Side-chain swaps in a nanobody against the OriC-binding nucleoid-associated protein

A mostly helical surface that mixes charged, aromatic and aliphatic groups poses a chemical problem: a binder must cover the nonpolar parts while satisfying the polar groups beside them. Here that surface belonged to the OriC-binding nucleoid-associated protein of Enterobacteriaceae, and the binder was a nanobody. All structures and effects on binding were computed rather than measured.

Target sequence: MTAQEYLLKFRKINSLESLEKLYDHLNYTLTDDQDIINMYRAADHRRAELVSGGRLFDLGQVPKSVWHYVQ

Starting nanobody: QVQLVESGGGLVQTGDSLRLSCAASGRSISTYTMGWFRQAPGKERELVAAIFWPRGITYYADFAKGRFTISRDNAKNMLYLRMSSLKPEDTAVYYCAASRPKLSGLEPDQVLYWGQGTQVTVSS

Predicted complex (target, then binder):
């Protein structure tokens, strides 16, 4: 599954708490390294969107300053 | 607080190997996603390789794949980067990095702790 496909799955989630539960489940159950890295990239991205008031960014287009707000 | 100190850089010839070391203090690196970044003059810092917490899977940038190996020794609190088949384009300052909690460390702005860097220069 691509990073874009994981991002679309994560965009159905509108809270950090619920996102972290799905992330933890996937991180526990996924076995393919490239699949896990794609999931990590998408999870980072969705965390950035949620701390930005739910503003959507295209993959690779998260403003650099936004990463500092992810706790 | 985590302090990171790189060593092992230097001047080498094309085709040589080097091993970079990163000594960590303050906290155990076993609780962080750890990585190596590099920065050539006039370029942005770029990810070279990472070991992801907690599963320990590894990532390599395309330019590093097959030539570089990231590893760690949790007992010594050390991170390593073994570089082989070095090329002039590998010339850069190499940085040890520990990521922010909740982030994979795939981007420089996701890094919480940086080392001061070690220079690697590869002559043709």
């Amino acid at each position: 599954m691509t990073a874009q496909e994981y991002l679309l799955k994560f965009r159905k989630i509108n809270s950090l708490e619920s996102l972290e539960k799905l992330y933890d489940h996937l991180n526990y159950t996924l076995t393919d390294d490239q699949d896990i890295i794609n999931m990590y990239r998408a999870a980072d991205h969705r965390r950035a969107e949620l701390v930005s008031g739910g503003r959507l960014f295209d993959l690779g287009q998260v403003p650099k300053s936004v990463w500092h707000y992810v706790q | 607080q985590v302090q990171l100190v790189e060593s092992g850089g230097g001047l080498v010839q094309t085709g040589d190997s080097l091993r970079l070391s990163c000594a960590a203090s303050g906290r155990s690196i076993s609780t962080y996603t750890m990585g190596w970044f590099r920065q050539a003059p006039g370029k942005e810092r770029e990810l070279v390789a990472a070991i992801f917490w907690p599963r320990g899977i590894t990532y390599y940038a395309d330019f590093a794949k097959g030539r570089f190996t990231i590893s760690r020794d949790n007992a010594k609190n050390m991170l390593y980067l073994r570089m082989s088949s070095l090329k002039p384009e590998d010339t850069a300052v190499y940085y040890c990095a520990a990521s922010r909690p909740k982030l994979s460390g795939l981007e420089p702005d996701q890094v919480l702790y940086w080392g001061q860097g070690t220079q690697v220069t590869v002559s043709s």

Residues are numbered sequentially along each chain, without an antibody numbering scheme. Each mutant was made from the best design so far, called the reference, and compared with it. All swaps were in the nanobody, in CDR2 (positions 52 to 59 here) or CDR3 (100 to 110).

The first mutant combined I57Q, S104G, L106V and D109S. On the target, Ile57 had touched Asp33 and Ile36, Ser104 Asp44, Leu106 Arg41, and Asp109 Lys64 and Trp67. The mutant was predicted to bind worse. Gln57 additionally reached target Ile37, but the smaller CDR3 residues gave up the side-chain hydrogen bond to Asp44 and the packing on Arg41 and Trp67, which probably outweighed that gain.

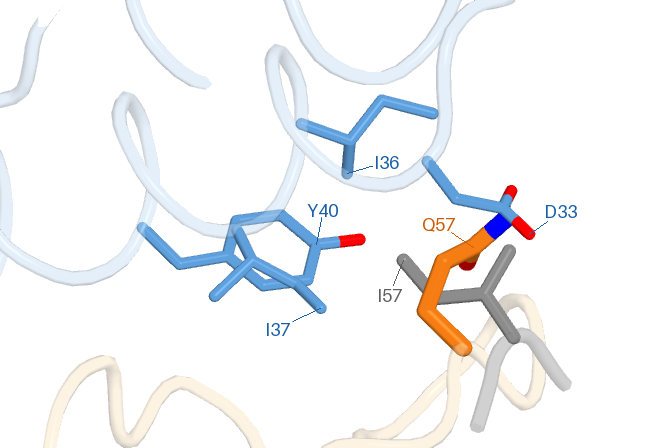
I57Q near target Asp33, Ile36, Ile37 and Tyr40, with the old side chain gray, the new one orange and target residues blue. Each close-up shows one of several predicted models, with close polar atoms joined by dashes; the discussion ignores those that don't recur across predictions.

P54E, Y59E, L106G and D109T came next. Pro54 had grazed target Asn27, Tyr59 had rested on Ile37, and Leu106 and Asp109 lay as before. The modelled interaction became far weaker. No reliable binding arrangement emerged, so no single swap could be blamed.

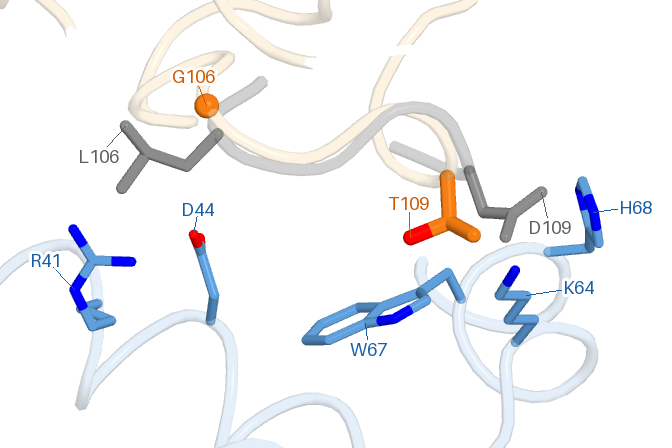
D109T and L106G, overlaid on the reference pose, near target Arg41, Asp44, Lys64, Trp67 and His68.

W53F, P54Y, Y59Q and L106V replaced residues that brushed target Tyr40 and Asn27 and leaned on Ile37 and Arg41, respectively. This mutant was predicted to bind much more weakly. Its placement was uncertain; losing proline may have altered the shape of CDR2.

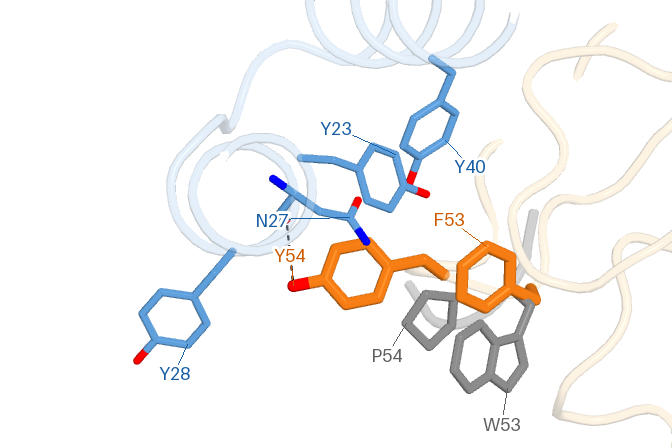
P54Y and W53F with target Tyr23, Asn27, Tyr28 and Tyr40.

D109M alone changed the aspartate lying against target Lys64 and Trp67. The modelled interaction weakened. Methionine kept both neighbours, so the contacts did not explain the result, although a greasy chain may suit the lysine less well than a polar one.

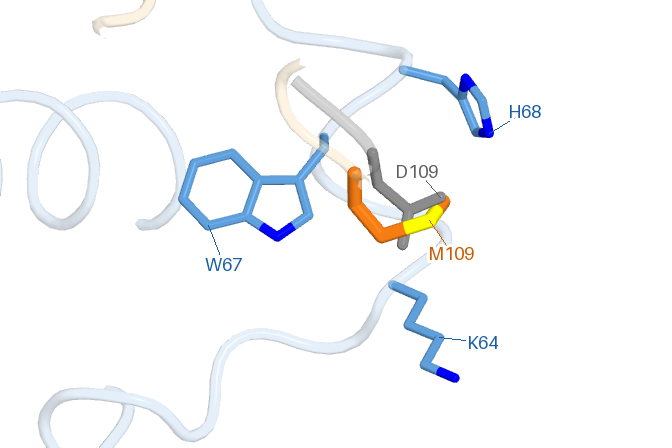
D109M beside target Lys64, Trp67 and His68.

L106R put a positive charge where leucine had packed on target Arg41. The mutant was predicted to bind better and became the reference. Arg106 sat near the like-charged Arg41, and Gln110 lost its hydrogen bond to target Asp44. Any benefit was probably indirect: Ile57 reached target Ile37, Glu107 met Trp67, and Asp109 hydrogen-bonded to His68.

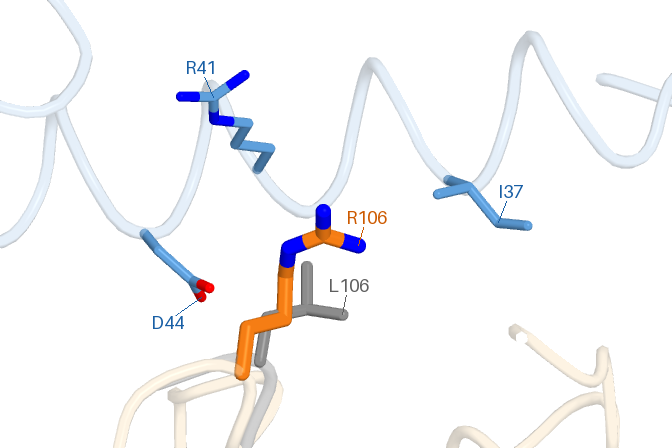
L106R with target Ile37, Arg41 and Asp44.

I57Y, Y59H and K102R were then combined with the reversal R106L. Ile57 had covered target Asp33, Ile36 and Ile37, and Tyr59 had touched Ile37. Lys102 had contacted target Glu20, Arg47 and Gln71, while Arg106 lay near Arg41. Predicted binding tightened, and all four swaps were carried forward. Tyr57 and His59 both hydrogen-bonded to Asp33, Arg102 kept the lysine's contacts, and Leu106 packed on Ile37. Gln110 regained its bond to Asp44, though framework Glu44 of the nanobody lost a salt bridge to target Lys64. Supplying donors to Asp33 plausibly helped, but the credit could not be divided.

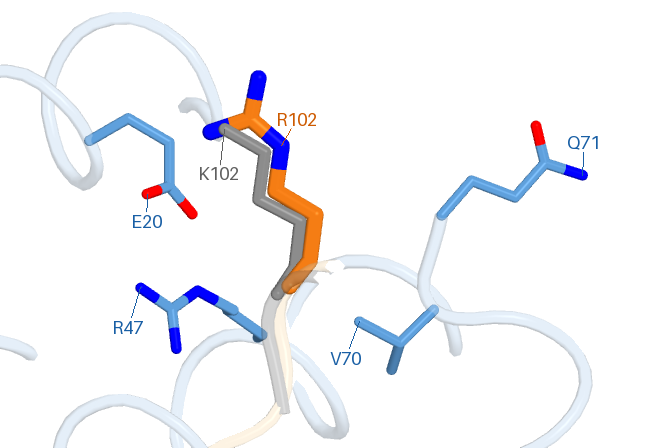
K102R among target Glu20, Arg47, Val70 and Gln71.

R55I replaced an arginine that hydrogen-bonded to the backbone of target Asn27 and packed on Asn27 and Tyr28. The mutant was predicted to bind far worse. Isoleucine kept only the packing on Asn27, suggesting that the position needed a long hydrogen-bond donor.

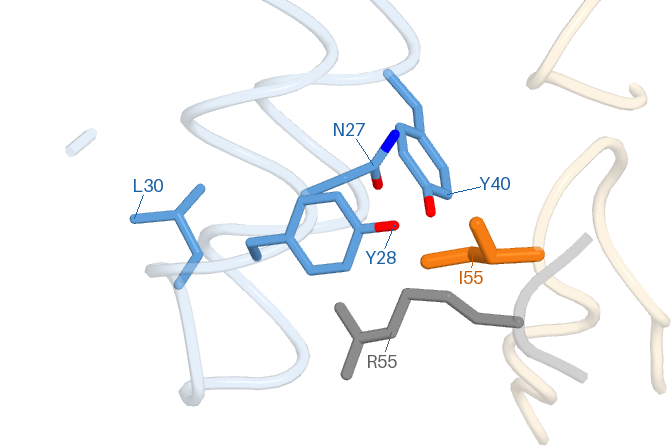
R55I near target Asn27, Tyr28, Leu30 and Tyr40.

H59Y restored tyrosine where histidine bonded to target Asp33 and touched Ile37. Weaker binding was predicted. Tyrosine still covered Ile37 but missed Asp33, so the shorter histidine apparently placed its donor better.

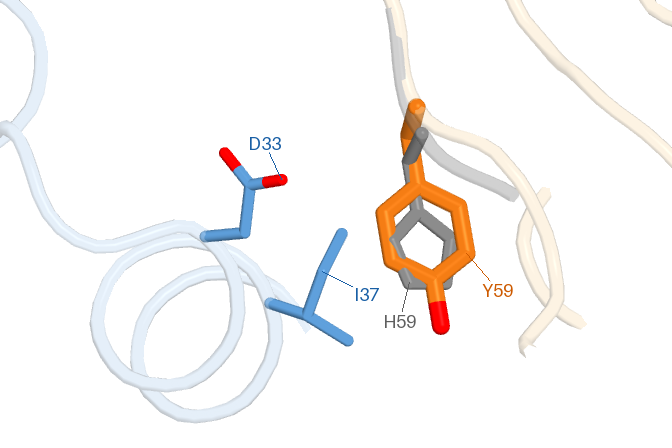
H59Y with target Asp33 and Ile37.

P101N, L103P, E107L and Q110E all fell in CDR3. Pro101 and Glu107 had only skimmed target Val70 and Arg41. Leu103 had nestled against target Asp44, Trp67 and Val70, and Gln110 had bonded to Asp44 and rested on Trp67. The modelled interaction got much weaker, with no dependable complex. Relocating a proline could have distorted the loop, and Glu110 could have repelled Asp44.

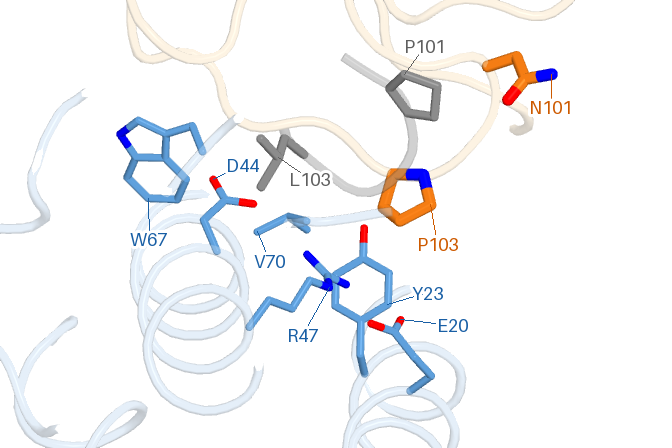
L103P and P101N, overlaid on the reference pose, near target Tyr23, Asp44, Arg47, Trp67 and Val70.

E107D shortened the glutamate that had glancing contact with target Arg41. This mutant was predicted to bind more tightly and took over as the reference. Asp107 had no lasting contact with the target, but nanobody Arg100 exchanged its hydrogen bond to the His68 side chain for bonds to the backbone of Trp67 and His68. The swap may therefore have acted through loop shape.

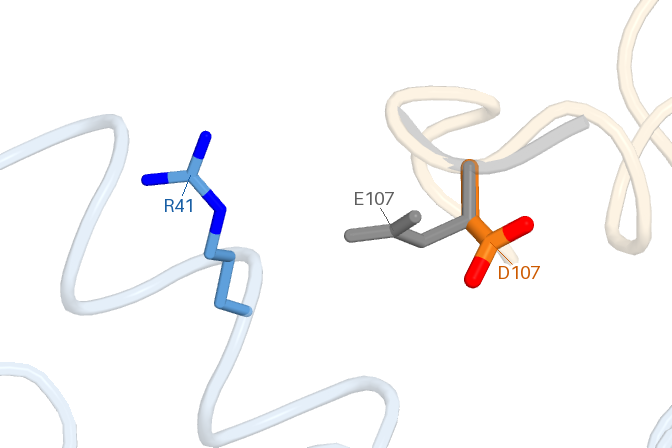
E107D beside target Arg41.

Q110K gave a positive charge to the position that bonded to target Asp44 and packed on Trp67. Predicted binding was far weaker. Lysine formed a salt bridge with Asp44 and stayed on Trp67, yet Arg100 lost its backbone bonds to the target and Leu106 left Ile37. The longer chain seemed to win its ion pair at the expense of the surrounding fit.

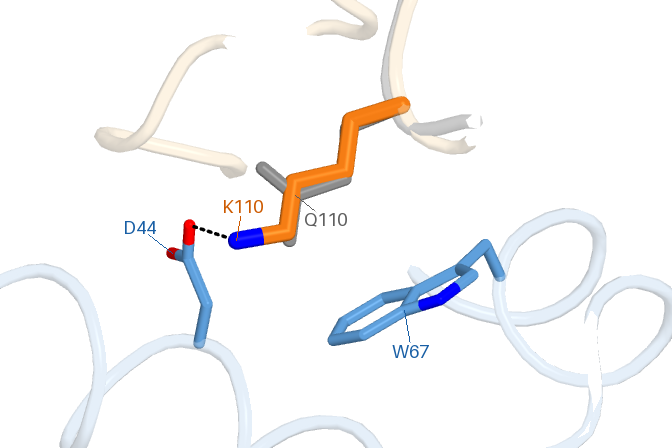
Q110K with target Asp44 and Trp67.

F52V, Y57R, L103Y and S104A altered both loops. On the target, Phe52 had covered Ile37 and Tyr40, Tyr57 Asp33 and Ile36, and Leu103 Asp44, Trp67 and Val70, while Ser104 had touched Tyr40 and bonded to Asp44. The mutant was predicted to bind much worse. It could not be placed with confidence, perhaps because several closely fitted side chains changed together.

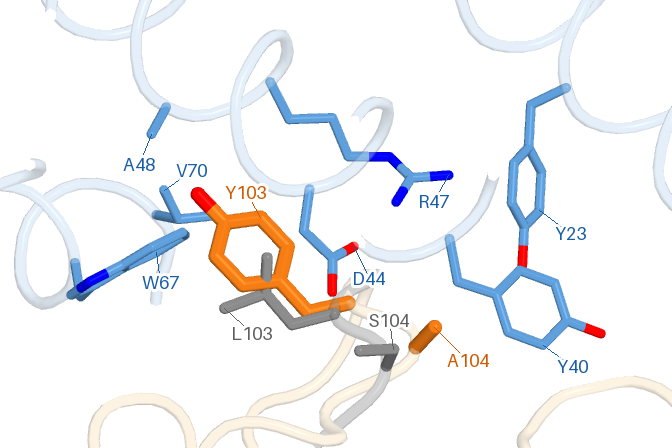
L103Y and S104A near target Tyr40, Asp44, Arg47, Trp67 and Val70.

Another mutant carried R55I, Y57L, L103S and L106Y. Arg55 had bonded to the backbone of target Asn27 and Leu30, Leu106 had packed on Ile37 and Arg41, and Tyr57 and Leu103 sat as just described. The modelled interaction grew weaker. The nanobody shifted: Ile55 came away from the target, Ser103 only brushed Asp44, and Tyr106 kept just Arg41. Leu57 still packed, but the hydrogen bonds from CDR2 to Asp33 disappeared. A new salt bridge from Arg100 to target Asp44 apparently did not compensate.

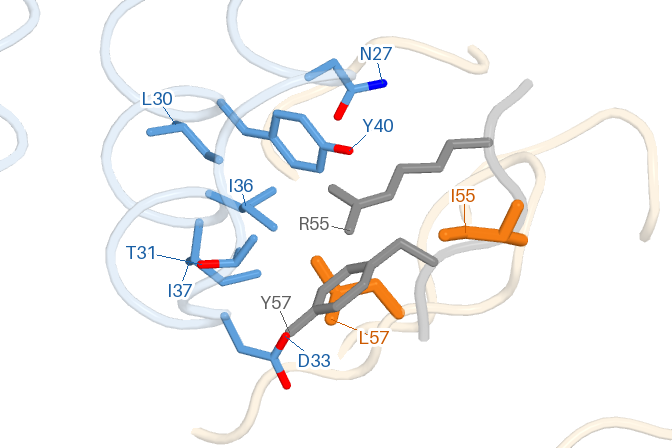
Y57L and R55I near target Asn27, Leu30, Asp33, Ile36 and Ile37.

D109N removed the charge from the residue resting on target Lys64. Predicted binding was essentially unchanged, and the reference was retained. Asparagine made the same contact, suggesting that small size and polarity mattered more here than charge.

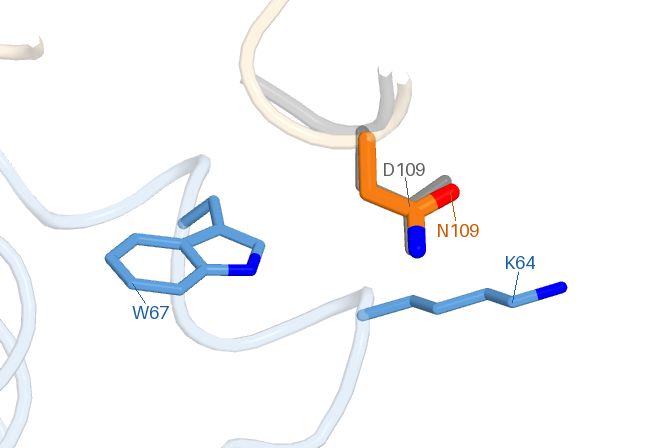
D109N with target Lys64 and Trp67.

R100E, R102P, S104G and D109V were tested together. Arg100 had bonded to the backbone of target Trp67 and His68, and Arg102 to Arg47 and Gln71; Ser104 had held Asp44, and Asp109 had touched Lys64. The mutant was predicted to bind far more weakly. No credible pose was found, possibly because so many hydrogen-bond donors had gone.

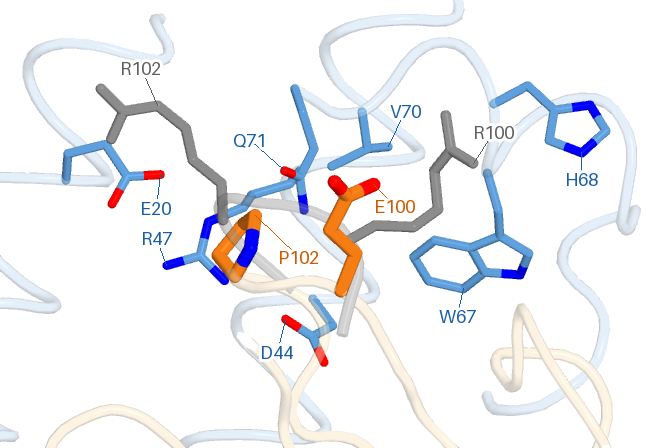
R102P and R100E near target Glu20, Arg47, Trp67, His68 and Gln71.

Y57I, H59Y, L103Q and Q110F replaced the CDR2 donors to target Asp33 and the CDR3 residues lying on Asp44 and Trp67. The modelled interaction weakened sharply, leaving the arrangement unresolved. Both aspartates may have been short of partners, though only H59Y had been tested alone.

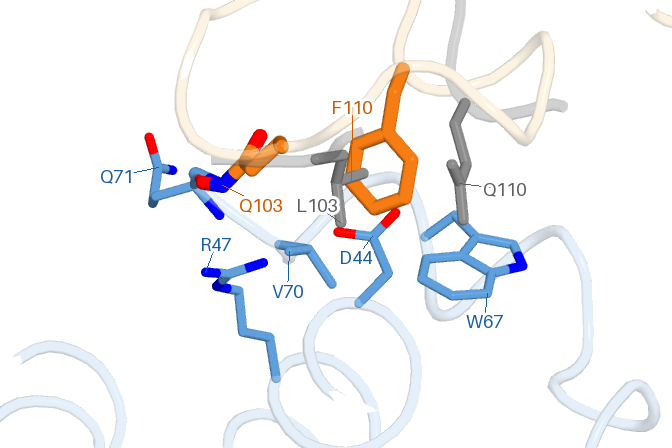
L103Q and Q110F with target Asp44, Arg47, Trp67, Val70 and Gln71.

F52L exchanged the ring spanning target Ile37 and Tyr40 for a branched chain. Much weaker binding was predicted. Leucine reached only Tyr40, and both His59 and framework Lys65 lost their bonds to target Asp33. The broad ring probably helped to seat the neighbouring residues.

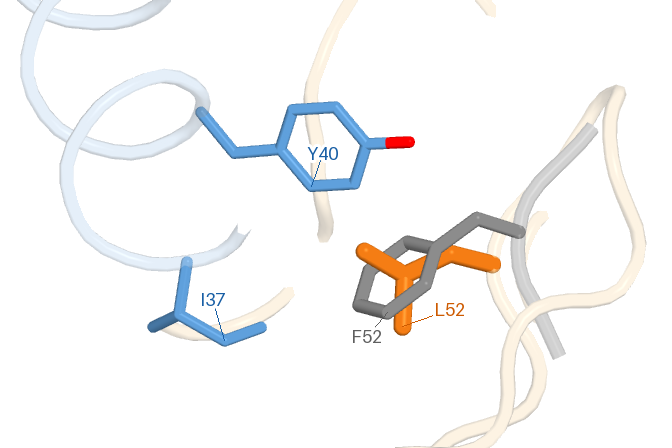
F52L against target Ile37 and Tyr40.

S104T added a methyl group to the serine that touched target Tyr40 and bonded to Asp44 through backbone and side chain. The mutant was predicted to bind far worse. Threonine kept those contacts, but His59 and Lys65 released target Asp33 and Arg100 lost its bond to the His68 backbone. The extra bulk likely nudged the nanobody out of position.

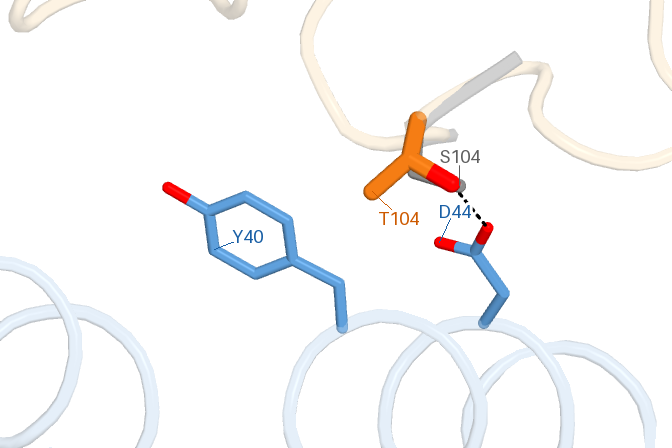
S104T between target Tyr40 and Asp44.

The best design overall was the E107D mutant, which also carried I57Y, Y59H and K102R. It was predicted to bind far more tightly than the starting nanobody, with a confidently modelled interface.

Final nanobody: QVQLVESGGGLVQTGDSLRLSCAASGRSISTYTMGWFRQAPGKERELVAAIFWPRGYTHYADFAKGRFTISRDNAKNMLYLRMSSLKPEDTAVYYCAASRPRLSGLDPDQVLYWGQGTQVTVSS

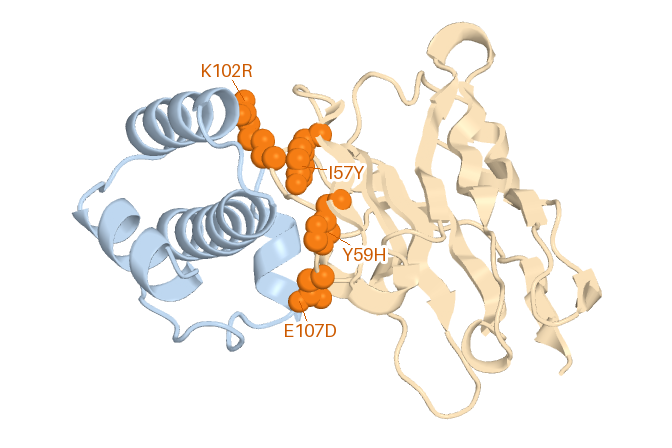
The final complex, with the target pale blue, the nanobody pale orange and side chains differing from the start as orange spheres.

The predictions favored a binder that supplied well-placed partners to target Asp33 and Asp44 and covered the nonpolar groups nearby. Around CDR2, this meant an aromatic ring at 52 over Ile37 and Tyr40, a long donor at 55 for the backbone of Asn27 and Leu30, and Tyr57, His59 and framework Lys65 gathered on Asp33. In CDR3, it meant a small hydroxyl at 104 and a neutral amide at 110 for Asp44, with a short polar residue at 109 and aspartate at 107. Leucines at 103 and 106 and arginines at 100 and 102 completed the interface, although their individual preferences were less well established. The predictions disfavored trimming the ring at 52, placing nonpolar chains at 55 or 109, adding bulk at 104, and introducing lysine at 110, even though it formed a salt bridge.